A binder at this site on 5-formyltetrahydrofolate cyclo-ligase from Bacillota must satisfy mixed chemistry: aromatic side chains and open backbone groups on loops, flanked by acidic residues and a lysine-bearing helix. It has to cover the greasy surface without leaving the polar groups unpaired. All structures and effects on binding described here are computed predictions, not measurements.

The target sequence is: MSIKNEFRKKYKQARKNISEKRSKDKLINEFLCNMECYKSCDMVLFYAALDDEVNLDLSIKASLDYGKKVALPVCIDNNGKMQYYYIRSLDDVKIGAFGVREPDVNFCSLVDDYTDAICIVPAIAFDKSGYRLGYGKGYYDRFLCNFNGISIGISYDECITQKLCVDSFDISVDYIVTQSGVFSTAQGGKNG

The starting design, a 64-residue helical minibinder, is: MRNTGEKFERLKREEPELYEQLIEAIEDGDFDEFQRLFGRAAEEYGFDPAEMQRVYDRYLARLN

Predicted complex (target, then binder):
């Protein structure tokens, strides 16, 4: 889609040019780790950030230090399927082409029970209802369709838009966290 | 596996412009441009040309 591609370029550029990234990332990590759903959960499904994404390594390390289970995703096909693998430290990940960090599946165990987990979700952009702009493969939509826990989108303020085009299969996240705080996406409202 | 990440980190450090062009080609969905750029990098950095499609597809999948 021409319109979606224009949005992708816009928000990729905004993310690439983020000012004060280190301090914004630190605030986002602090807001995430202060959420009640984070504090009460037994497992956190993180992502391992690319260079221009919000870096959550602080929250990953803190979660492990608190005794929570931590897992990272592996995209297992080109059709939008991904699976999570437990890590015991960030040393359990391999760095591949273009800085992609994934758990080493030869040493890490597959997650097969998501009870009491929360899911941390990246995107190019989010709208205020919690829908994501991605590259169209639907990896998180497919995962979230059957995920019963709370989902939390991670973004910079600069990558939040009013409304995205939404297909019937798109799944919104429950909260968005930015450098400005935590926002509930229920009914498009903010949780200020 | 095969120190692929180390080779790409070396490319990023030594040829940051080419590294960024490779990323942009994937983000733009321009496989022909990616193939051209990858071929140039493969000779200097020892990338296996047979891995080109897998590298492209893996990064594109990660972009979500």
């Amino acid at each position: 889609m021409s319109i979606k591609n224009e949005f992708r370029k816009k928000y990729k550029q905004a993310r690439k040019n983020i000012s004060e990234k280190r301090s914004k990332d630190k605030l986002i990590n602090e807001f995430l780790c202060n959420m009640e759903c984070y504090k009460s959960c037994d497992m956190v499904l993180f992502y391992a950030a690319l260079d221009d994404e919000v870096n959550l390594d602080l929250s990953i390390k803190a979660s492990l230090d608190y005794g929570k289970k931590v897992a990272l995703p592996v995209c297992i096909d080109n059709n939008g399927k991904m699976q999570y693998y437990y890590i015991r430290s960030l040393d359990d990940v391999k760095i591949g082409a273009f800085g992609v960090r994934e758990p080493d599946v030869n040493f890490c165990s597959l997650v097969d029970d998501y009870t009491d987990a929360i899911c941390i979700v990246p995107a190019i952009a989010f709208d205020k209802s919690g829908y994501r702009l991605g590259y169209g493969k639907g990896y998180y939509d497919r995962f979230l369709c059957n995920f019963n826990g709370i989902s939390i989108g991670i973004s910079y303020d600069e990558c939040i838009t009013q409304k995205l085009c939404v297909d019937s299969f798109d799944i919104s996240v429950d909260y968005i966290v930015t450098q400005s705080g935590v926002f509930s996406t229920a009914q498009g409202g903010k949780n200020g | 596996m095969r120190n692929t990440g180390e080779k790409f980190e070396r490319l990023k450090r030594e040829e940051p412009e080419l590294y960024e062009q490779l990323i942009e080609a994937i983000e733009d969905g321009d496989f022909d441009e990616f193939q051209r750029l990858f071929g140039r990098a493969a000779e200097e950095y020892g990338f296996d040309p047979a891995e080109m499609q897998r590298v492209y597809d893996r990064y594109l999948a990660r972009l979500n």

In this design, binder Phe8, Tyr19, Leu22, Ile23, Ile26, Phe34, Val55 and Tyr59 surround target Phe98, while the binder's C-terminus reaches the target loop around Tyr135. Every mutation is in the binder, and each mutant is made from and compared with the parent, the best design up to that point.

Gly29Gln+Val55Ile increases predicted affinity. Loop residue Gln29 grazes target Tyr135, where glycine had no lasting contact, and Ile55 in helix 4 meets target Ala97 and Phe98 as valine did. Either added bulk could improve the fit. This mutant becomes the parent.

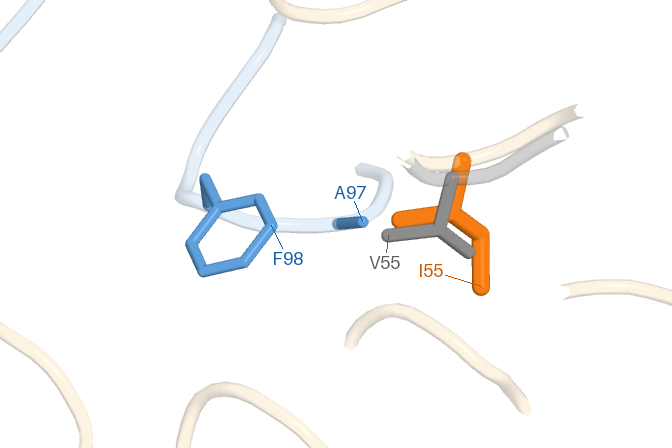
Val55Ile beside target Ala97 and Phe98, with the old side chain gray, the new one orange and target residues blue. In every panel, a dashed line is a polar contact in that particular model; the discussion ignores those that don't recur across predictions.

Arg62Asn+Asn64Val is a poorer predicted binder. In helix 4, Arg62 pairs with target Glu53, hydrogen-bonds to the Ala48 backbone and lies against Leu50 and Val100. The shorter, neutral asparagine retains only Val100, adding a hydrogen bond to target Glu102. Terminal Val64 trades a backbone hydrogen bond with target Tyr135 for one with Arg132. The new bonds apparently do not repay the losses.

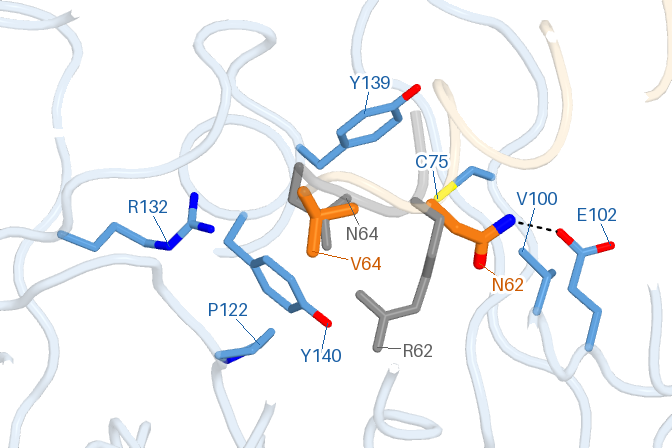
Arg62Asn+Asn64Val with target Val100, Glu102, Arg132, Tyr139 and Tyr140.

With Thr4Leu+Asn64Gly, predicted affinity increases. Leu4 in helix 1 offers target Ala97 a more hydrophobic neighbour than threonine. Gly64 gives up contact with target Tyr140 but keeps the backbone bond to Tyr135, which its flexibility may ease. The two effects cannot be separated, and both mutations pass into the new parent.

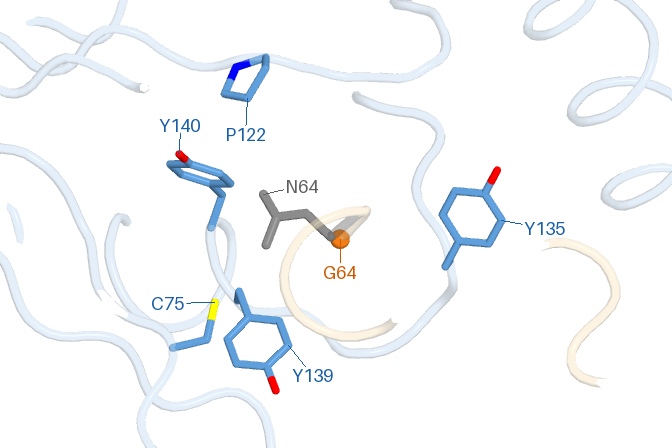
Asn64Gly near target Tyr135, Tyr139 and Tyr140.

Leu60Ala+Arg62Ala sharply decreases predicted affinity. Leu60 in helix 4 rests against target Tyr135 and Lys137, whereas alanine only brushes Tyr139. Ala62 keeps target Val100 but loses the salt bridge, the backbone bond and Leu50. Shortening both side chains probably leaves this helix poorly anchored.

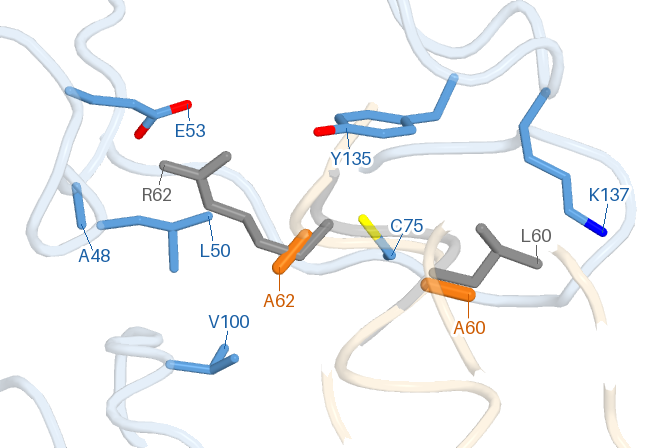
Leu60Ala+Arg62Ala with target Ala48, Leu50, Glu53, Val100, Tyr135 and Lys137.

Glu27Asp+Gly64Asp gives a poorer predicted binder. Asp27 in helix 2 preserves the salt bridge to target Lys12 and adds a hydrogen bond to Tyr135. Asp64 bonds to the target backbone from Tyr135 through Tyr139, while binder Leu60 loses target Lys137. The richer bonding may not cover the cost of stripping water from a carboxylate.

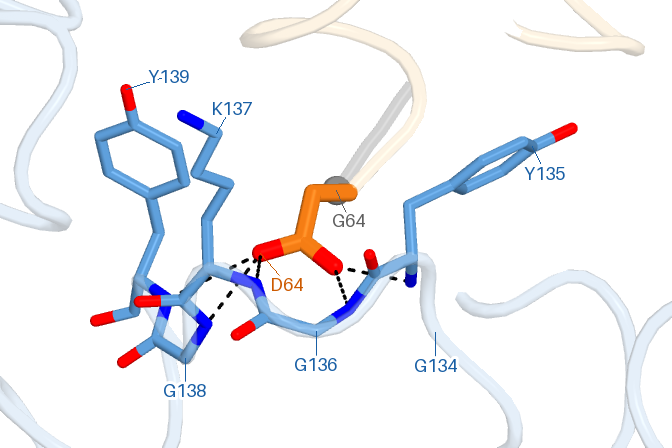
Gly64Asp against the target segment from Gly134 to Tyr139.

For Phe8Trp+Glu27Gln, the decrease in predicted affinity is large. Trp8 in helix 1 still meets target Ala97 and Phe98, but neutral Gln27 reduces the salt bridge with target Lys12 to a hydrogen bond. Binder Leu4 also leaves target Ala97, and binder Asp28 loses its salt bridge to target Lys9. Crowding by the larger ring and loss of charge are both plausible causes.

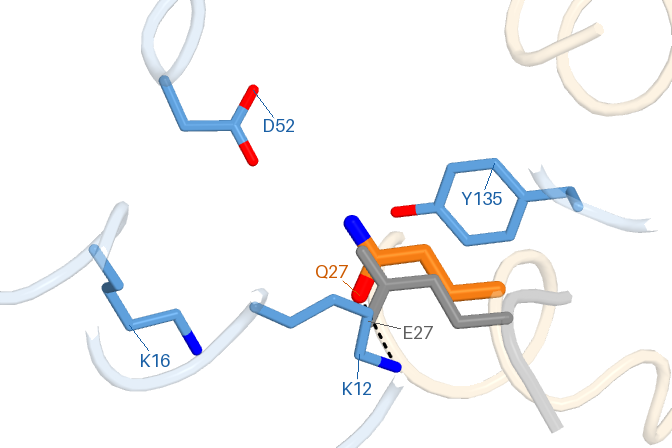
Glu27Gln with target Lys12, Lys16, Asp52 and Tyr135.

Ile26Val+Gly64Ala leaves predicted affinity essentially unchanged. The shorter Val26 in helix 2 no longer reaches target Phe98, and Ala64 exchanges the Tyr135 backbone bond for contact with target Tyr139 and Tyr140. These changes may be individually minor or may cancel. The parent is retained.

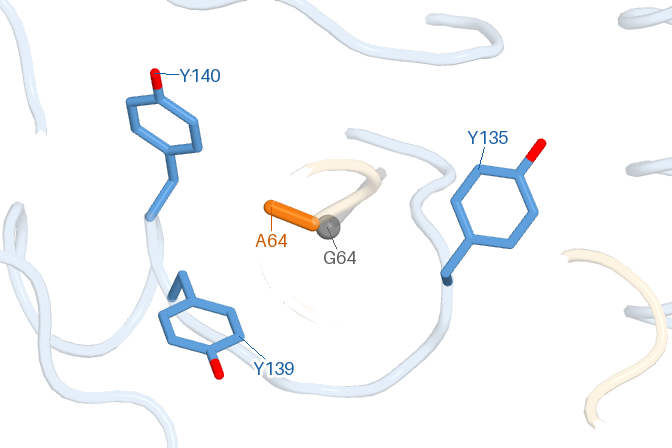
Gly64Ala beside target Tyr135, Tyr139 and Tyr140.

Ile26His+Arg58His is a much poorer predicted binder. In the parent, Ile26 touches target Phe98, and Arg58 in helix 4 pairs with target Glu102. The mutant cannot be placed reliably on the target, so its contacts are unknown. Histidine, polar and mostly uncharged, is probably a weak substitute for either a hydrocarbon or a cation.

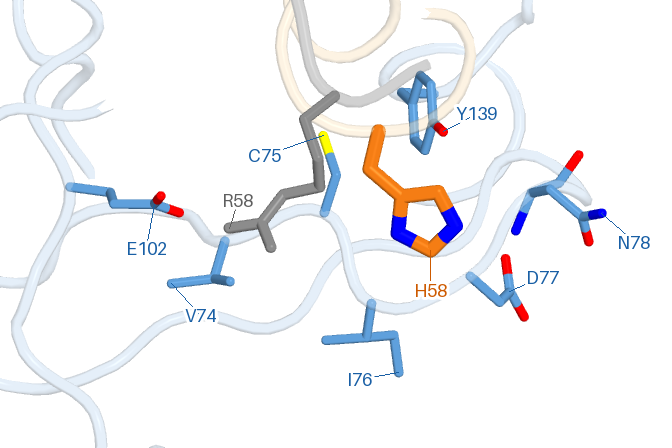
Arg58His with target Cys75, Asn78 and Glu102.

Under Glu27Asn+Ala61Leu, predicted affinity decreases steeply. Asn27 hydrogen-bonds to target Lys12 and Tyr135 but cannot form a salt bridge. Leu61 in helix 4 extends beyond alanine's partners, target Cys75 and Tyr139, to Pro73 and Met82. Binder Asp57 gains a salt bridge to target Lys137, but those from binder Lys12 to target Asp51 and binder Glu20 to target Lys16 disappear, suggesting that the whole binder shifts.

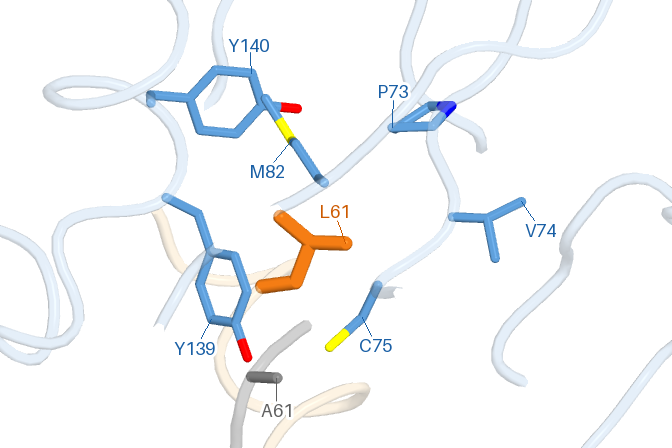
Ala61Leu among target Pro73, Cys75, Met82 and Tyr139.

Ile55Val+Ala61Gly decreases predicted affinity. Restored Val55 still touches target Phe98, while Gly61 scarcely reaches target Cys75 and Tyr139. Each mutation removes a little hydrophobic surface, and glycine may also loosen the helix.

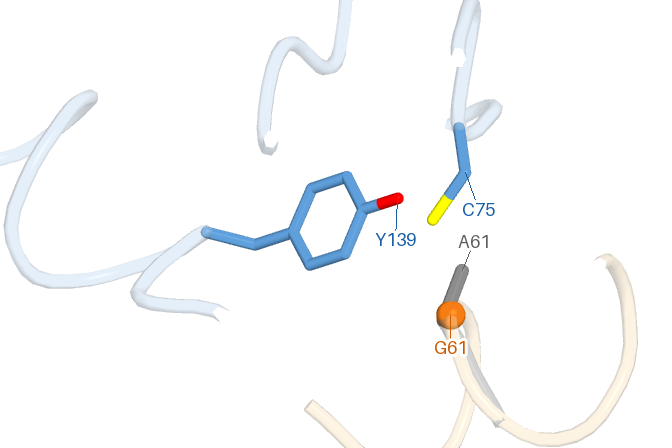
Ala61Gly beside target Cys75 and Tyr139.

Gln29Met+Tyr59Phe is predicted to bind about as well as the parent, which stays in place. Met29 lies against target Tyr135, replacing the hydrogen bond that the parent's Gln29 makes to its backbone. Phe59 in helix 4 keeps target Leu50, Phe98 and Val100, suggesting that the ring matters more than the hydroxyl.

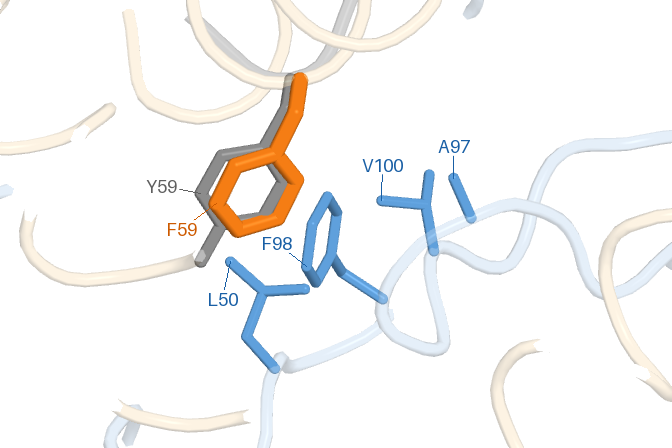
Tyr59Phe with target Leu50, Ala97, Phe98 and Val100.

Ala61Val+Gly64Ala yields a poorer predicted binder. Val61 adds contact with target Asn78, but Ala64 and binder Gln29 both lose their bonds to the target Tyr135 backbone. Since Ala64 was tolerated alongside Val26, suspicion falls on valine's branched bulk at position 61, although it is not tested alone.

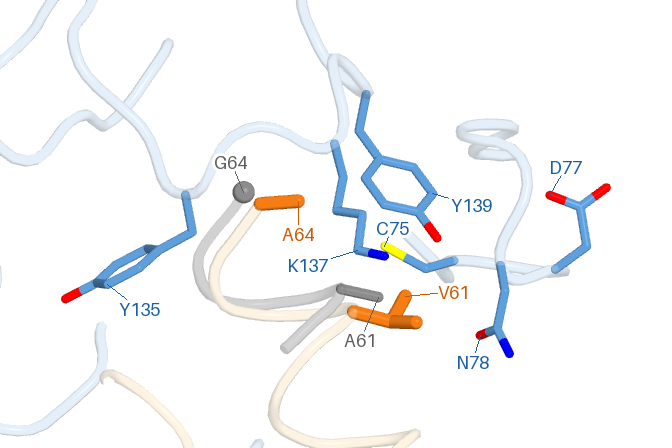
Ala61Val+Gly64Ala with target Cys75, Asn78, Tyr135 and Tyr139.

Asp28Ile+Arg62Lys decreases predicted affinity substantially. Ile28 in helix 2 forfeits the salt bridge to target Lys9 and finds no replacement. Lys62 stays on target Val100 but bonds to the Pro73 backbone, abandoning Ala48, Leu50 and Glu53. Positive charge alone evidently does not reproduce the contacts of arginine's broad guanidinium group.

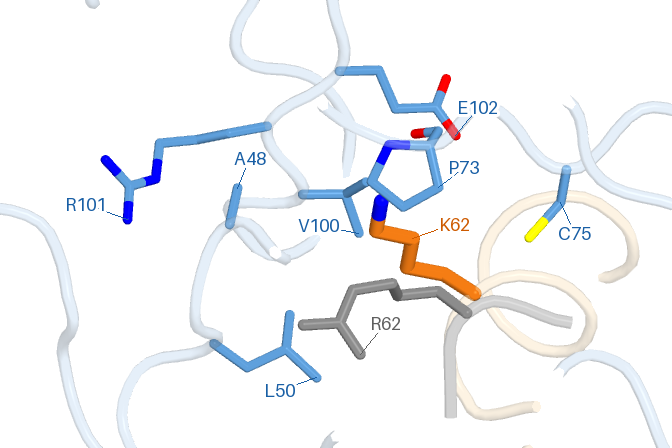
Arg62Lys with target Ala48, Leu50, Pro73 and Val100.

With Gln29Ile+Arg58Lys, predicted affinity decreases. Ile29 touches target Tyr135 without bonding to its backbone, while Lys58 keeps the salt bridge to target Glu102 and gains a bond to the Cys75 backbone. The contacts do not readily explain the result, since Met29 lost the same hydrogen bond with no net penalty.

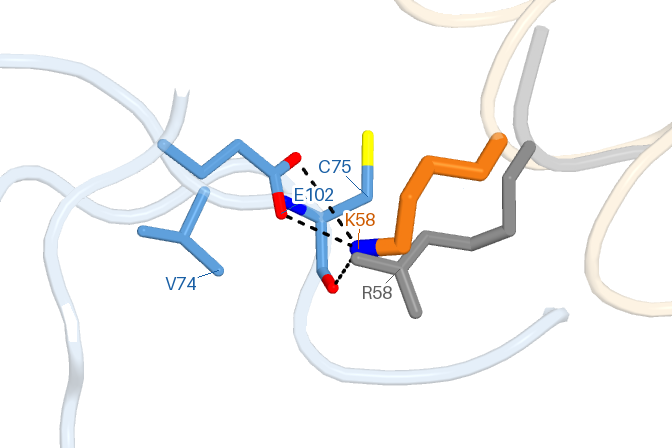
Arg58Lys near target Val74, Cys75 and Glu102.

Gln29Phe+Leu60Tyr is a far poorer predicted binder. Phe29 replaces the backbone bond with nonpolar contact to target Tyr135, while Tyr60 loses Tyr135 and retains only Lys137. Binder Glu27 fits less closely against target Lys12, and binder Asp28 parts from target Lys9. The added rings may crowd this region and displace helix 2.

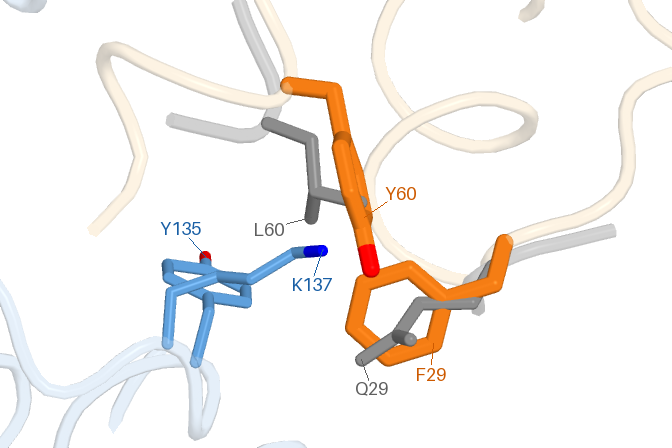
Gln29Phe+Leu60Tyr beside target Tyr135 and Lys137.

Ile23Val+Leu60Met decreases predicted affinity. Val23 in helix 2 still touches target Phe98, but Met60 keeps only Lys137 of leucine's target partners, and the salt bridge from binder Asp28 to target Lys9 is lost. Like alanine and tyrosine, methionine at position 60 misses target Tyr135, suggesting that leucine's shape suits this spot.

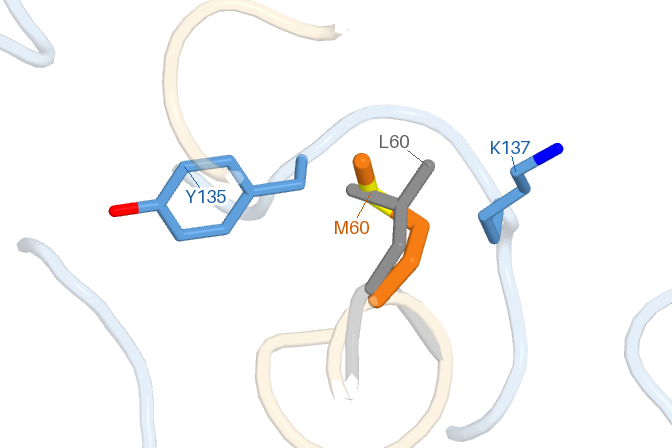
Leu60Met with target Tyr135 and Lys137.

The best design overall carries Thr4Leu+Gly29Gln+Val55Ile+Asn64Gly. It is a much better predicted binder than the starting design, and its interface is modelled with confidence.

Its sequence is: MRNLGEKFERLKREEPELYEQLIEAIEDQDFDEFQRLFGRAAEEYGFDPAEMQRIYDRYLARLG

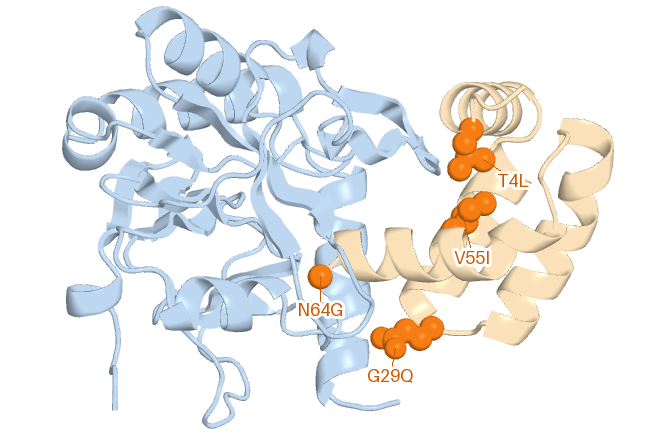
The final complex, with the target pale blue, the binder pale orange and side chains that differ from the start as orange spheres.

Because the mutations come in pairs, preferences at single positions remain inferences. The predictions favor a hydrophobic enclosure for target Phe98, built from binder Phe8, Tyr19, Leu22, Ile23, Ile26, Phe34, Ile55 and a tyrosine or phenylalanine at 59, with Leu4 covering target Ala97. Around it they favor matched charges: binder Arg62 toward target Glu53 and the Ala48 backbone, Arg58 toward target Glu102, and Glu27 and Asp28 toward target Lys12 and Lys9.

Near target Tyr135 and Tyr139, the predictions favor leucine at binder position 60, alanine at 61, glutamine or methionine at 29, and glycine or possibly alanine at 64. They argue against replacing either arginine, neutralizing the acids at 27 and 28, enlarging or removing the methyl group at 61, or introducing bulkier rings at 8, 29 and 60. Added contacts alone are no guarantee of higher predicted affinity, particularly when established ones are lost in exchange.